# Side-chain swaps in a minibinder against a calponin-homology domain-containing protein

The target is a calponin-homology (CH) domain-containing protein from Euteleostomi.

Target sequence: MATQGNKTEGGTDEEFNDIIKWRSDEHDSVQKKTFTKWINAQFSKTGKTPIKDMFSDLKDGKKLLDLLEGLTGSVLTKEKGSTRVHALNNVNKALQVLHQNNVELVNIGGTDIVDGNHKLTLGLIWSIILHWQVSTQACRQLLCTFKLSMYIFT

Starting binder sequence: DEELIELIRELIEELEEAENMQEQYFYFMMTLQHMKELAMKLRRKMKGDREKAERFRDEVMDYLDEIEDAFDDGDYEELVEILREMADYLEENA

Co-folded model of the target and the binder:
């Protein structure tokens, strides 16, 4: 009764699949943590309140518009209501702003974000990060800032 | 906190497994950001012990110099190795 299917012999493919799934789940977990921190760092720069859960807190599109205001420097008005249609209008506006800034989004629709689809929400934020954040110079600036922090007490 | 060191180690794993230069830059930056956060927190805890704080600062600066050299050389295998050693050092002082 305590016997279960053995993973040792005939489960080599299952062991590989379990490892691949575990690594995939861990990547998603790390992405959620780091993307949330990245978003909140942008909000700290612009005086916006932080998010707690990117999958639920981005659904109404208001925080997405806040993020894009900071990145583009443009004023982006939000819907005044809180219905699903208002959320969808906000998210679609954010997607339109991204398209106007040459951010290519494949297979990501407004309903996916309003519904809190994990993979597509992560993909959206990754595309934003790639467009605005990553460069060799940003890496060097962070190293410089880190060294200064250790050298000069504040 | 143990959460911060765990995240740092996860980011180093992501850096090692990165498939392109943009992922390498992002995970390297996030690793550095969180290491900075942890290093500053640990230094505040040493506020009563000037010698310990100075040794800690000097050691962190040495790691950062090695990291900068590896980054300048484009040697990401070396970069990951140094980042792991630095993470071990920070954990020992947590």
């Amino acid at each position: 009764m305590a016997t279960q299917g053995n993973k040792t012999e005939g489960g080599t493919d299952e062991e590989f699949n379990d490892i691949i799934k575990w690594r995939s789940d861990e990547h998603d977990s790390v992405q959620k943590k780091t993307f949330t921190k990245w978003i909140n760092a942008q909000f700290s720069k612009t005086g916006k309140t932080p998010i707690k859960d990117m999958f639920s807190d981005l659904k109404d599109g208001k925080k997405l518009l806040d993020l894009l205001e900071g990145l583009t420097g443009s004023v982006l008005t939000k819907e005044k209501g809180s219905t699903r249609v208002h959320a969808l209008n906000n998210v679609n506006k954010a997607l339109q702003v991204l398209h106007q800034n040459n951010v290519e989004l494949v297979n990501i629709g407004g309903t996916d974000i309003v519904d809190g689809n994990h993979k597509l929400t992560l993909g959206l934020i990754w595309s934003i990060i790639l467009h605005w954040q990553v460069s060799t110079q940003a890496c060097r600036q962070l190293l410089c800032t880190f060294k200064l922090s250790m050298y000069i007490f504040t | 906190d143990e959460e911060l060191i765990e995240l740092i180690r996860e980011l180093i794993e992501e850096l090692e497994e990165a498939e392109n230069m943009q992922e390498q830059y992002f995970y390297f930056m996030m690793t550095l950001q969180h290491m900075k956060e942890l290093a500053m927190k640990l230094r505040r805890k040493m506020k009563g012990d000037r010698e310990k704080a100075e040794r800690f600062r000097d050691e962190v600066m040495d790691y950062l110099d090695e990291i900068e050299d590896a980054f300048d050389d484009g040697d990401y295998e070396e970069l990951v190795e140094i980042l792991r050693e630095m993470a071990d050092y920070l954990e020992e002082n947590a």

All structures here are computed, and every gain, loss or lack of change is likewise a prediction rather than a measurement.

## Design 1: K36->A

The swap K36->A scores about level with the baseline, which is the best design so far and here the starting binder. In the binder's second helix, lysine and alanine both rest against target F146, suggesting that the long, charged chain adds little. The baseline is unchanged.

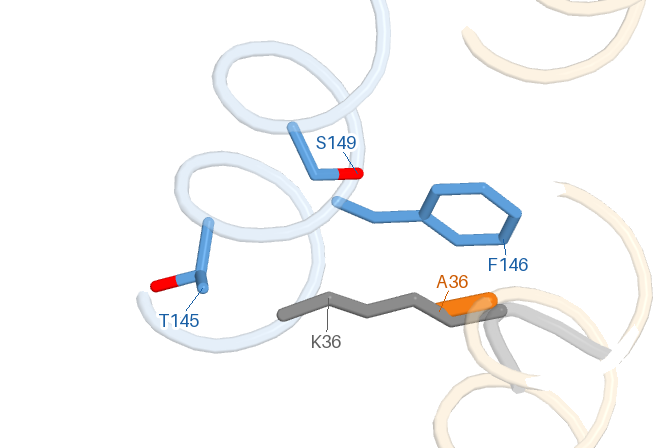
K36->A is shown near target T145, F146 and S149, with the old side chain in gray, the new one in orange and target residues in blue. Only one of the repeated predictions is pictured each time, with dashes for its possible hydrogen bonds; the description keeps to bonds found in a majority of the models.

## Design 2: E37->D

E37->D leaves the score essentially unchanged. Neither acid holds a steady target contact from this position in helix 2. Binder F26 picks up a contact with target T34 to no evident benefit, and the swap is not kept.

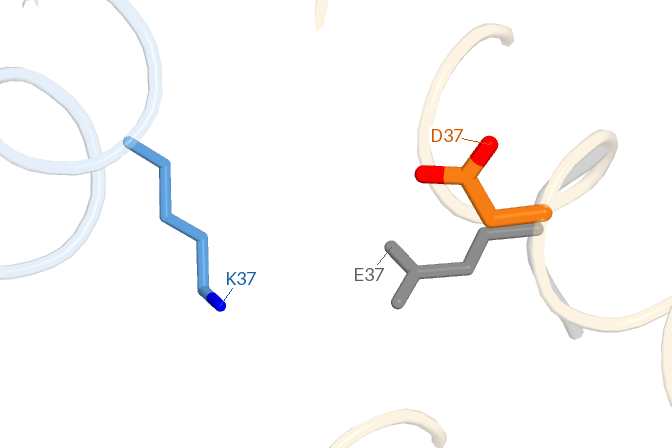
Binder swap E37->D is shown with target K37.

## Design 3: V60->I

With V60->I, the design scores on a par with the baseline. Both branched side chains reach from helix 3 to target F146 and M150. This nonpolar patch seems to accommodate the extra carbon without rewarding it, so valine stays.

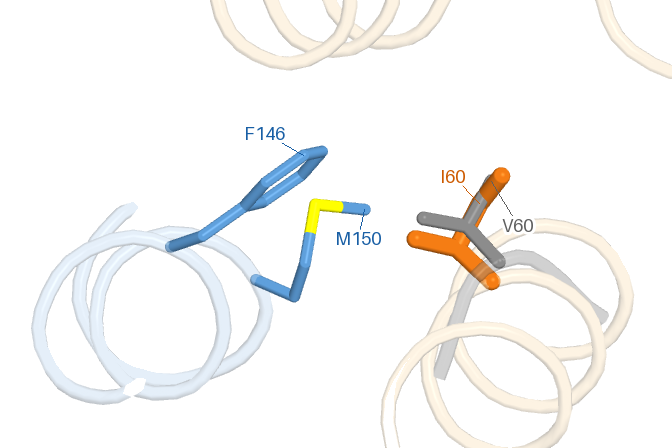
V60->I is shown with target F146 and M150.

## Design 4: Q22->N

Q22->N is predicted to boost binding. Near the start of helix 2, glutamine contacts target L130, whereas asparagine touches both L130 and V134. Elsewhere, binder F26 gains target T34, and binder R43 adds a hydrogen bond to the backbone of target I152. The shorter amide may let the helix settle more snugly. This design becomes the baseline.

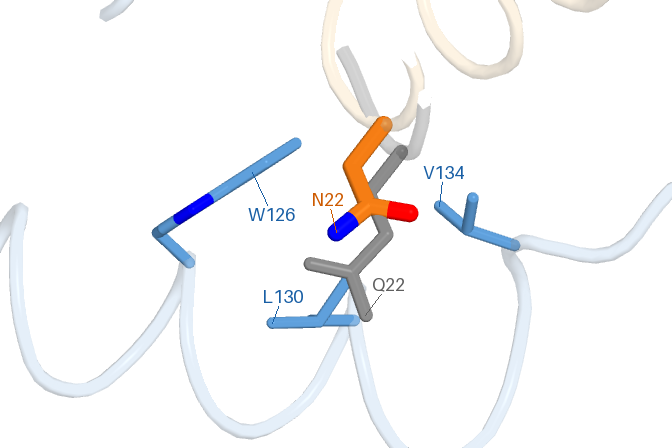
Q22->N is shown with target W126, L130 and V134.

## Design 5: E14->Y and F28->L

Together, E14->Y and F28->L score below the baseline. Tyrosine in helix 1 still lies against target H27 and V30 but lacks the glutamate's hydrogen bond to H27. In helix 2, leucine only grazes target C139, which the phenylalanine ring covers. Either loss could be responsible, and neither swap is kept.

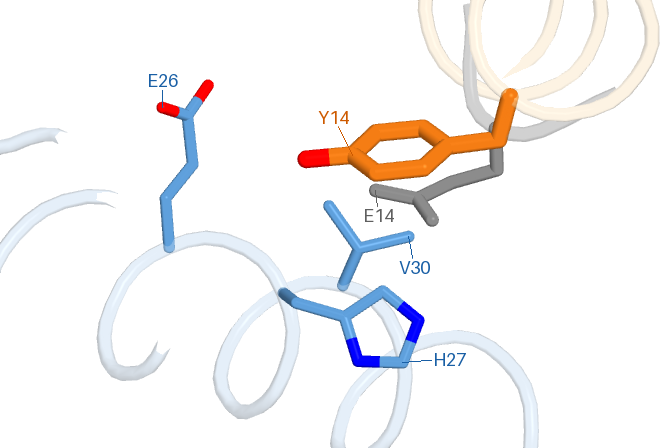
E14->Y is shown with target E26, H27 and V30.

## Design 6: A39->E and L64->Q

The combination of A39->E and L64->Q is inferior by the score. Position 39 in helix 2 moves from target F146 to M150, while glutamine in helix 3 retains the leucine's contacts with target F146 and K147. Binder R57 gains target T154, but binder M35 loses target F146, binder M40 loses target S149, and binder R43 loses its hydrogen bond to the target M150 backbone. Polar groups probably suit this hydrophobic patch poorly, though the two effects cannot be separated. Both swaps are dropped.

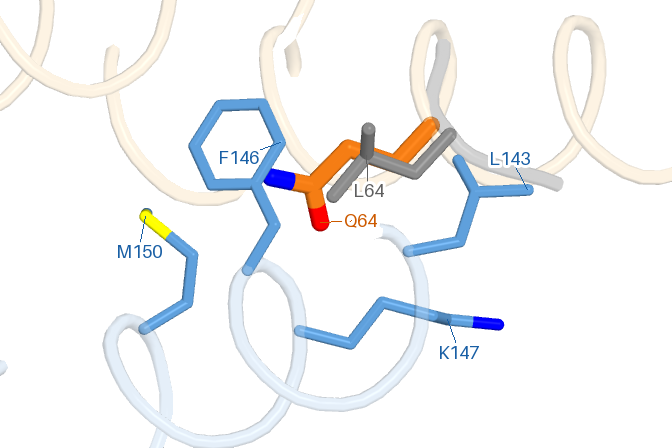
L64->Q is shown with target L143, F146, K147 and M150.

## Design 7: E10->R

E10->R is predicted to diminish binding. The helix 1 glutamate forms a salt bridge with target K33. Arginine pairs with target E26 instead, while still touching target V30. Binder Y27 and H34 gain hydrogen bonds to target Q31 and K37, respectively, but binder L7, E14 and F26 lose contact with target K37, V30 and T34. The new polar pairings apparently do not repay the original bridge and packing, so glutamate remains.

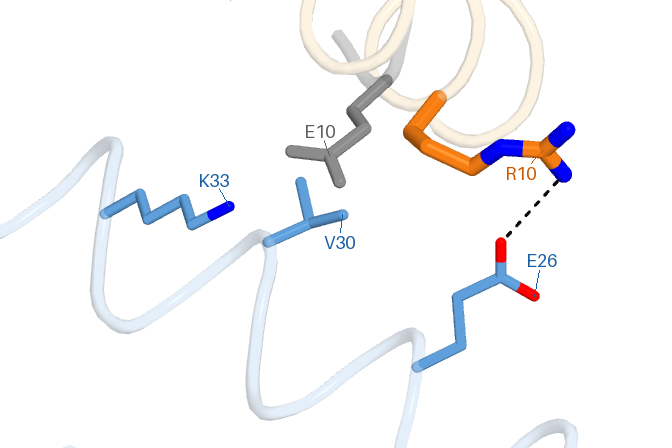
E10->R is shown with target E26, V30 and K33.

## Design 8: R43->K

The R43->K design is about even with the baseline. Late in helix 2, arginine donates hydrogen bonds to the backbone of target S149, M150 and I152. Lysine preserves those to S149 and M150 and still lies against M150. Either long, basic donor appears adequate, and the baseline retains arginine.

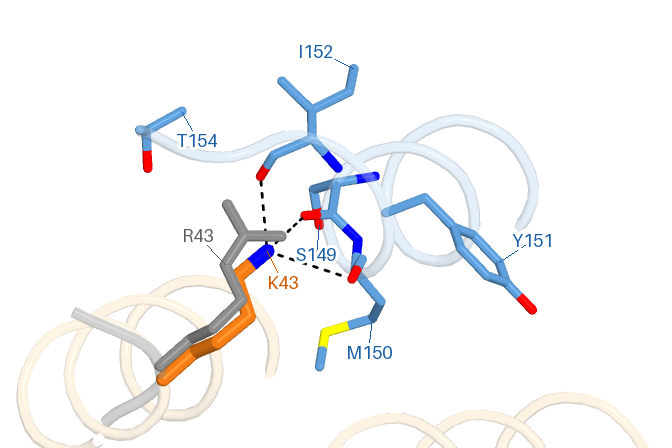
R43->K is shown with target S149, M150, Y151, I152 and T154.

## Design 9: E10->Y and F71->W

Pairing E10->Y with F71->W scores far below the baseline. The variant cannot be placed reliably on the target, so its contacts are unknown. In the baseline, binder E10 bridges to target K33, and F71 in helix 3 nestles against target T136, C139 and R140. Losing the charge or crowding the ring's site could each be costly. Neither swap is carried forward.

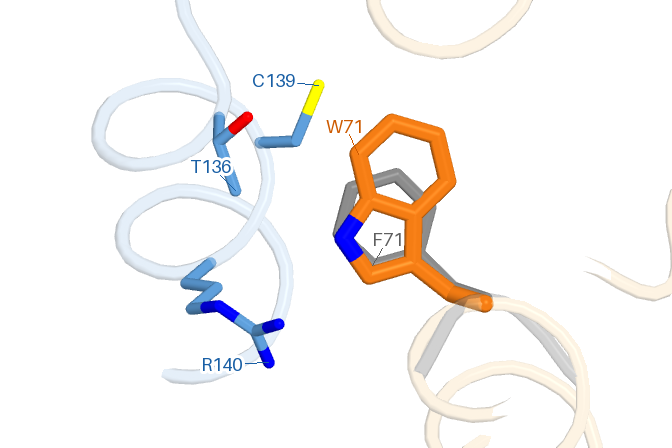
F71->W is shown with target T136, C139 and R140, with the variant laid onto the earlier design's pose.

## Design 10: H34->K

H34->K makes the design inferior by the score. Both residues reach from helix 2 to target K37, but lysine brings a positive charge close to that positive side chain. Repulsion is a likely cause, and binder R43 also loses its hydrogen bond to the target I152 backbone. Histidine is retained.

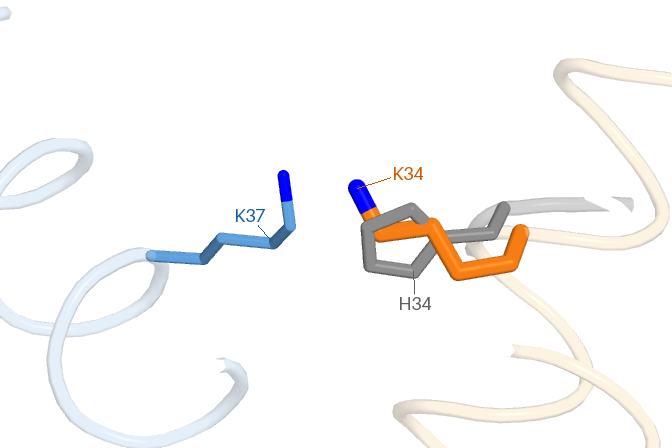
H34->K is shown with target K37.

## Design 11: Y27->Q and M30->H

Y27->Q with M30->H is predicted to diminish binding greatly. In helix 2, the tyrosine brushes target H27 and Q31 and the methionine sits on target T34, but neither replacement maintains a contact. Binder N22 also loses target V134, and binder M29 loses target L142. The more polar pair seems to loosen the middle of the interface, although neither swap is tested alone. The baseline stands.

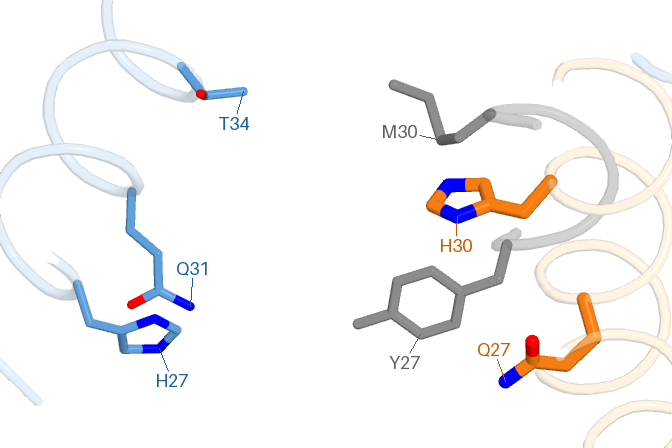
Binder swaps M30->H and Y27->Q are shown with target H27, Q31 and T34.

## Design 12: M40->V

M40->V has no appreciable effect on the score. Methionine in helix 2 leans on target S149, which the shorter valine scarcely reaches, while binder A39 gains target M150. The serine contact may be minor or offset by the new one. The swap is not adopted.

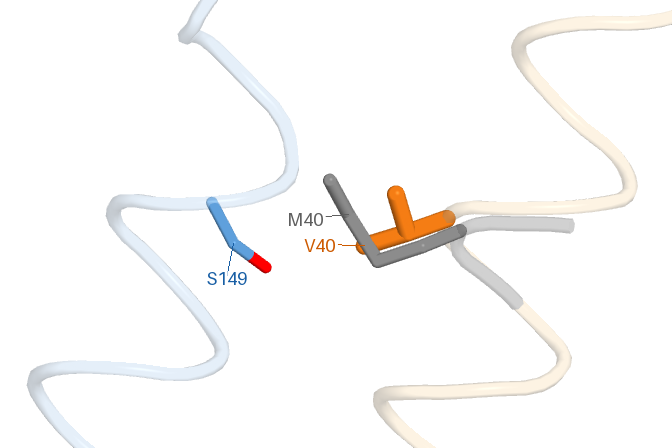
M40->V is shown with target S149.

## Design 13: L11->N

With L11->N, the design scores far above the baseline. Leucine in helix 1 simply rests on target T34, whereas asparagine forms a hydrogen bond with it. Helix 2 also engages more fully: binder Y27 reaches target T34, binder M30 reaches target W38, and binder E37 forms a salt bridge with target K37. A compact amide plausibly gives the threonine a polar partner while letting neighboring side chains approach. This design is the new baseline.

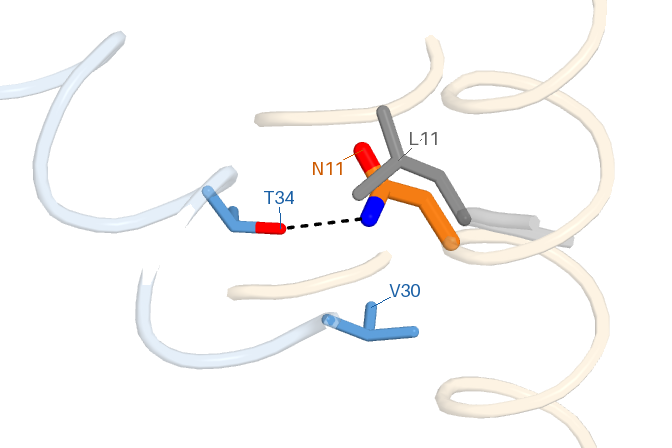
L11->N is shown with target V30 and T34.

## Design 14: E23->W and K36->A

The design carrying E23->W and K36->A is superior by the score. Glutamate at position 23 in helix 2 touches only target W126, while tryptophan spans target Q31, F35 and W126. Binder N22 also gains target W126, although the salt bridge from binder E17 to target R23 is lost.

Position 36 stays against target F146. Because K36->A alone is neutral in design 1, albeit on an earlier baseline, the gain probably comes from the tryptophan, whose broad ring suits aromatic neighbors better than a carboxylate does. Both swaps enter the baseline.

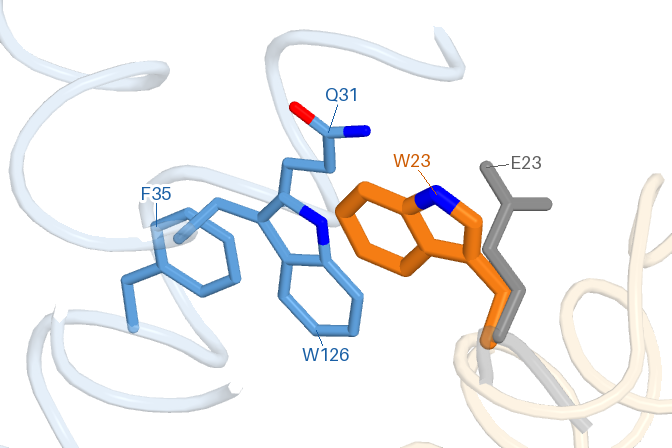
E23->W is shown with target Q31, F35 and W126.

## Design 15: E10->W and M61->V

A large drop in predicted binding follows E10->W and M61->V. Tryptophan lies against target V30 and K33 but cannot form the glutamate's salt bridge. In helix 3, valine keeps target M150 and Y151 but falls short of K147, which methionine reaches. The bridge from binder E17 to target R23 returns without rescuing the design. The decline fits the other replacements of binder E10, but valine may contribute, and both swaps are discarded.

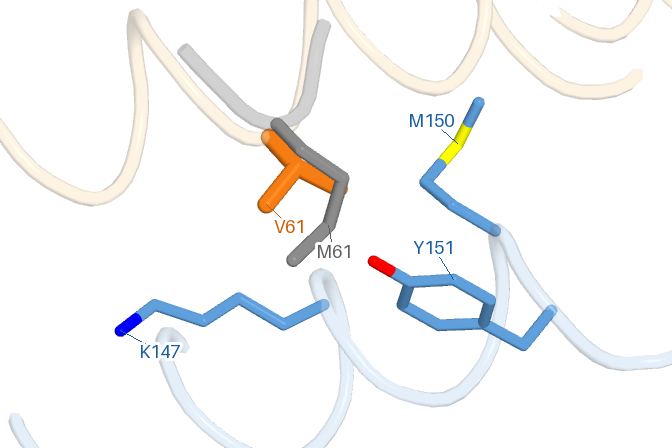
M61->V is shown with target K147, M150 and Y151.

## Design 16: L32->F

L32->F is markedly inferior by the score. Leucine in helix 2 fits against target L142 and L143. Phenylalanine keeps both and adds target F146, while binder L64 gains target L143. These added contacts do not explain the decline; one possibility is that the rigid ring is too bulky for the space. Leucine stays.

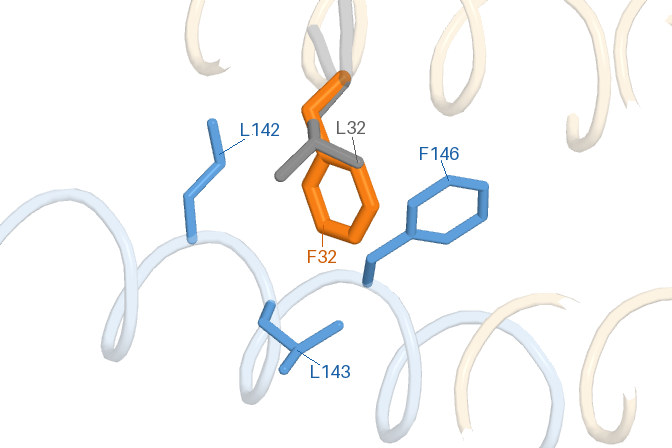
L32->F is shown with target L142, L143 and F146.

## Design 17: L32->A and L64->V

L32->A combined with L64->V scores below the baseline. Alanine makes only glancing contact with target L142, L143 and F146, while valine retains the leucine's partners, target F146 and K147. Binder F28 gains target L143, binder A39 gains target M150, and binder E17 again pairs with target R23. Shrinking both leucines may leave the hydrophobic patch underfilled, though their separate shares are unknown. Neither swap is kept.

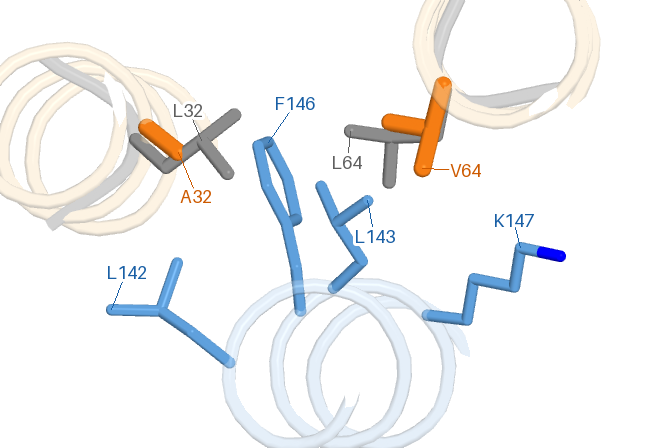
L64->V and L32->A are shown with target L142, L143, F146 and K147.

## Overall best design

Design 14 is the best overall, carrying L11->N, Q22->N, E23->W and K36->A. It scores far above the starting binder, and its interface is predicted with confidence.

Final binder sequence: DEELIELIRENIEELEEAENMNWQYFYFMMTLQHMAELAMKLRRKMKGDREKAERFRDEVMDYLDEIEDAFDDGDYEELVEILREMADYLEENA

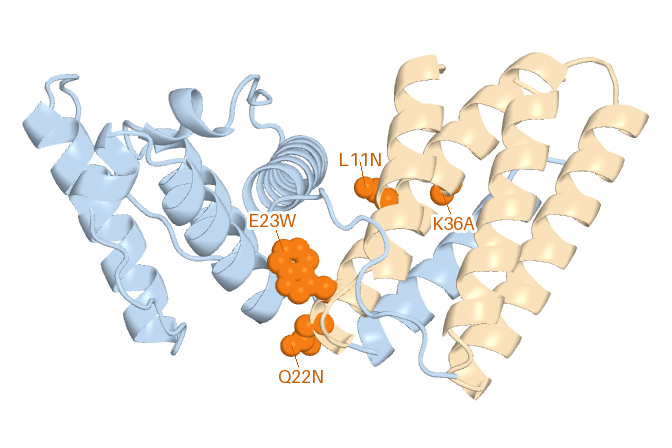
The whole final complex is shown with the target in pale blue, the binder in pale orange and the side chains that differ from the start as orange spheres.

## What the target wants from a binder

Along the target helix running from H27 to A41, the predictions favor matched polar partners. The largest gain comes from asparagine at binder position 11, hydrogen bonding to target T34. Binder E10 pairs with target K33, and every design replacing it scores lower, although only arginine is tested alone. Binder E14 and E37 supply partners for target H27 and K37.

Near target F35, W38 and W126, the models favor a short amide at binder position 22 and, most likely, a large aromatic at 23, with binder F26, Y27 and M30 covering the adjoining surface.

The target stretch from C139 to M150 appears to prefer well-fitted nonpolar side chains. Binder F28, M29, L32, A39, V60, M61, L64 and F71 provide these, though most are not tested individually. Around them, binder D65 and E68 pair with target K147, binder D72 pairs with target R140, and arginine or lysine at binder position 43 donates hydrogen bonds to the target backbone. Binder positions 36, 37, 40 and 60 tolerate the swaps tried, although position 37 is tested only before its salt bridge forms.

The predictions argue against positive charge at binder positions 10 and 34, which face target lysines, and against phenylalanine at 32. On the weaker evidence of paired swaps, they also disfavor more polar residues at binder positions 27, 30, 39 and 64, and smaller ones at 28, 32, 61 and 64.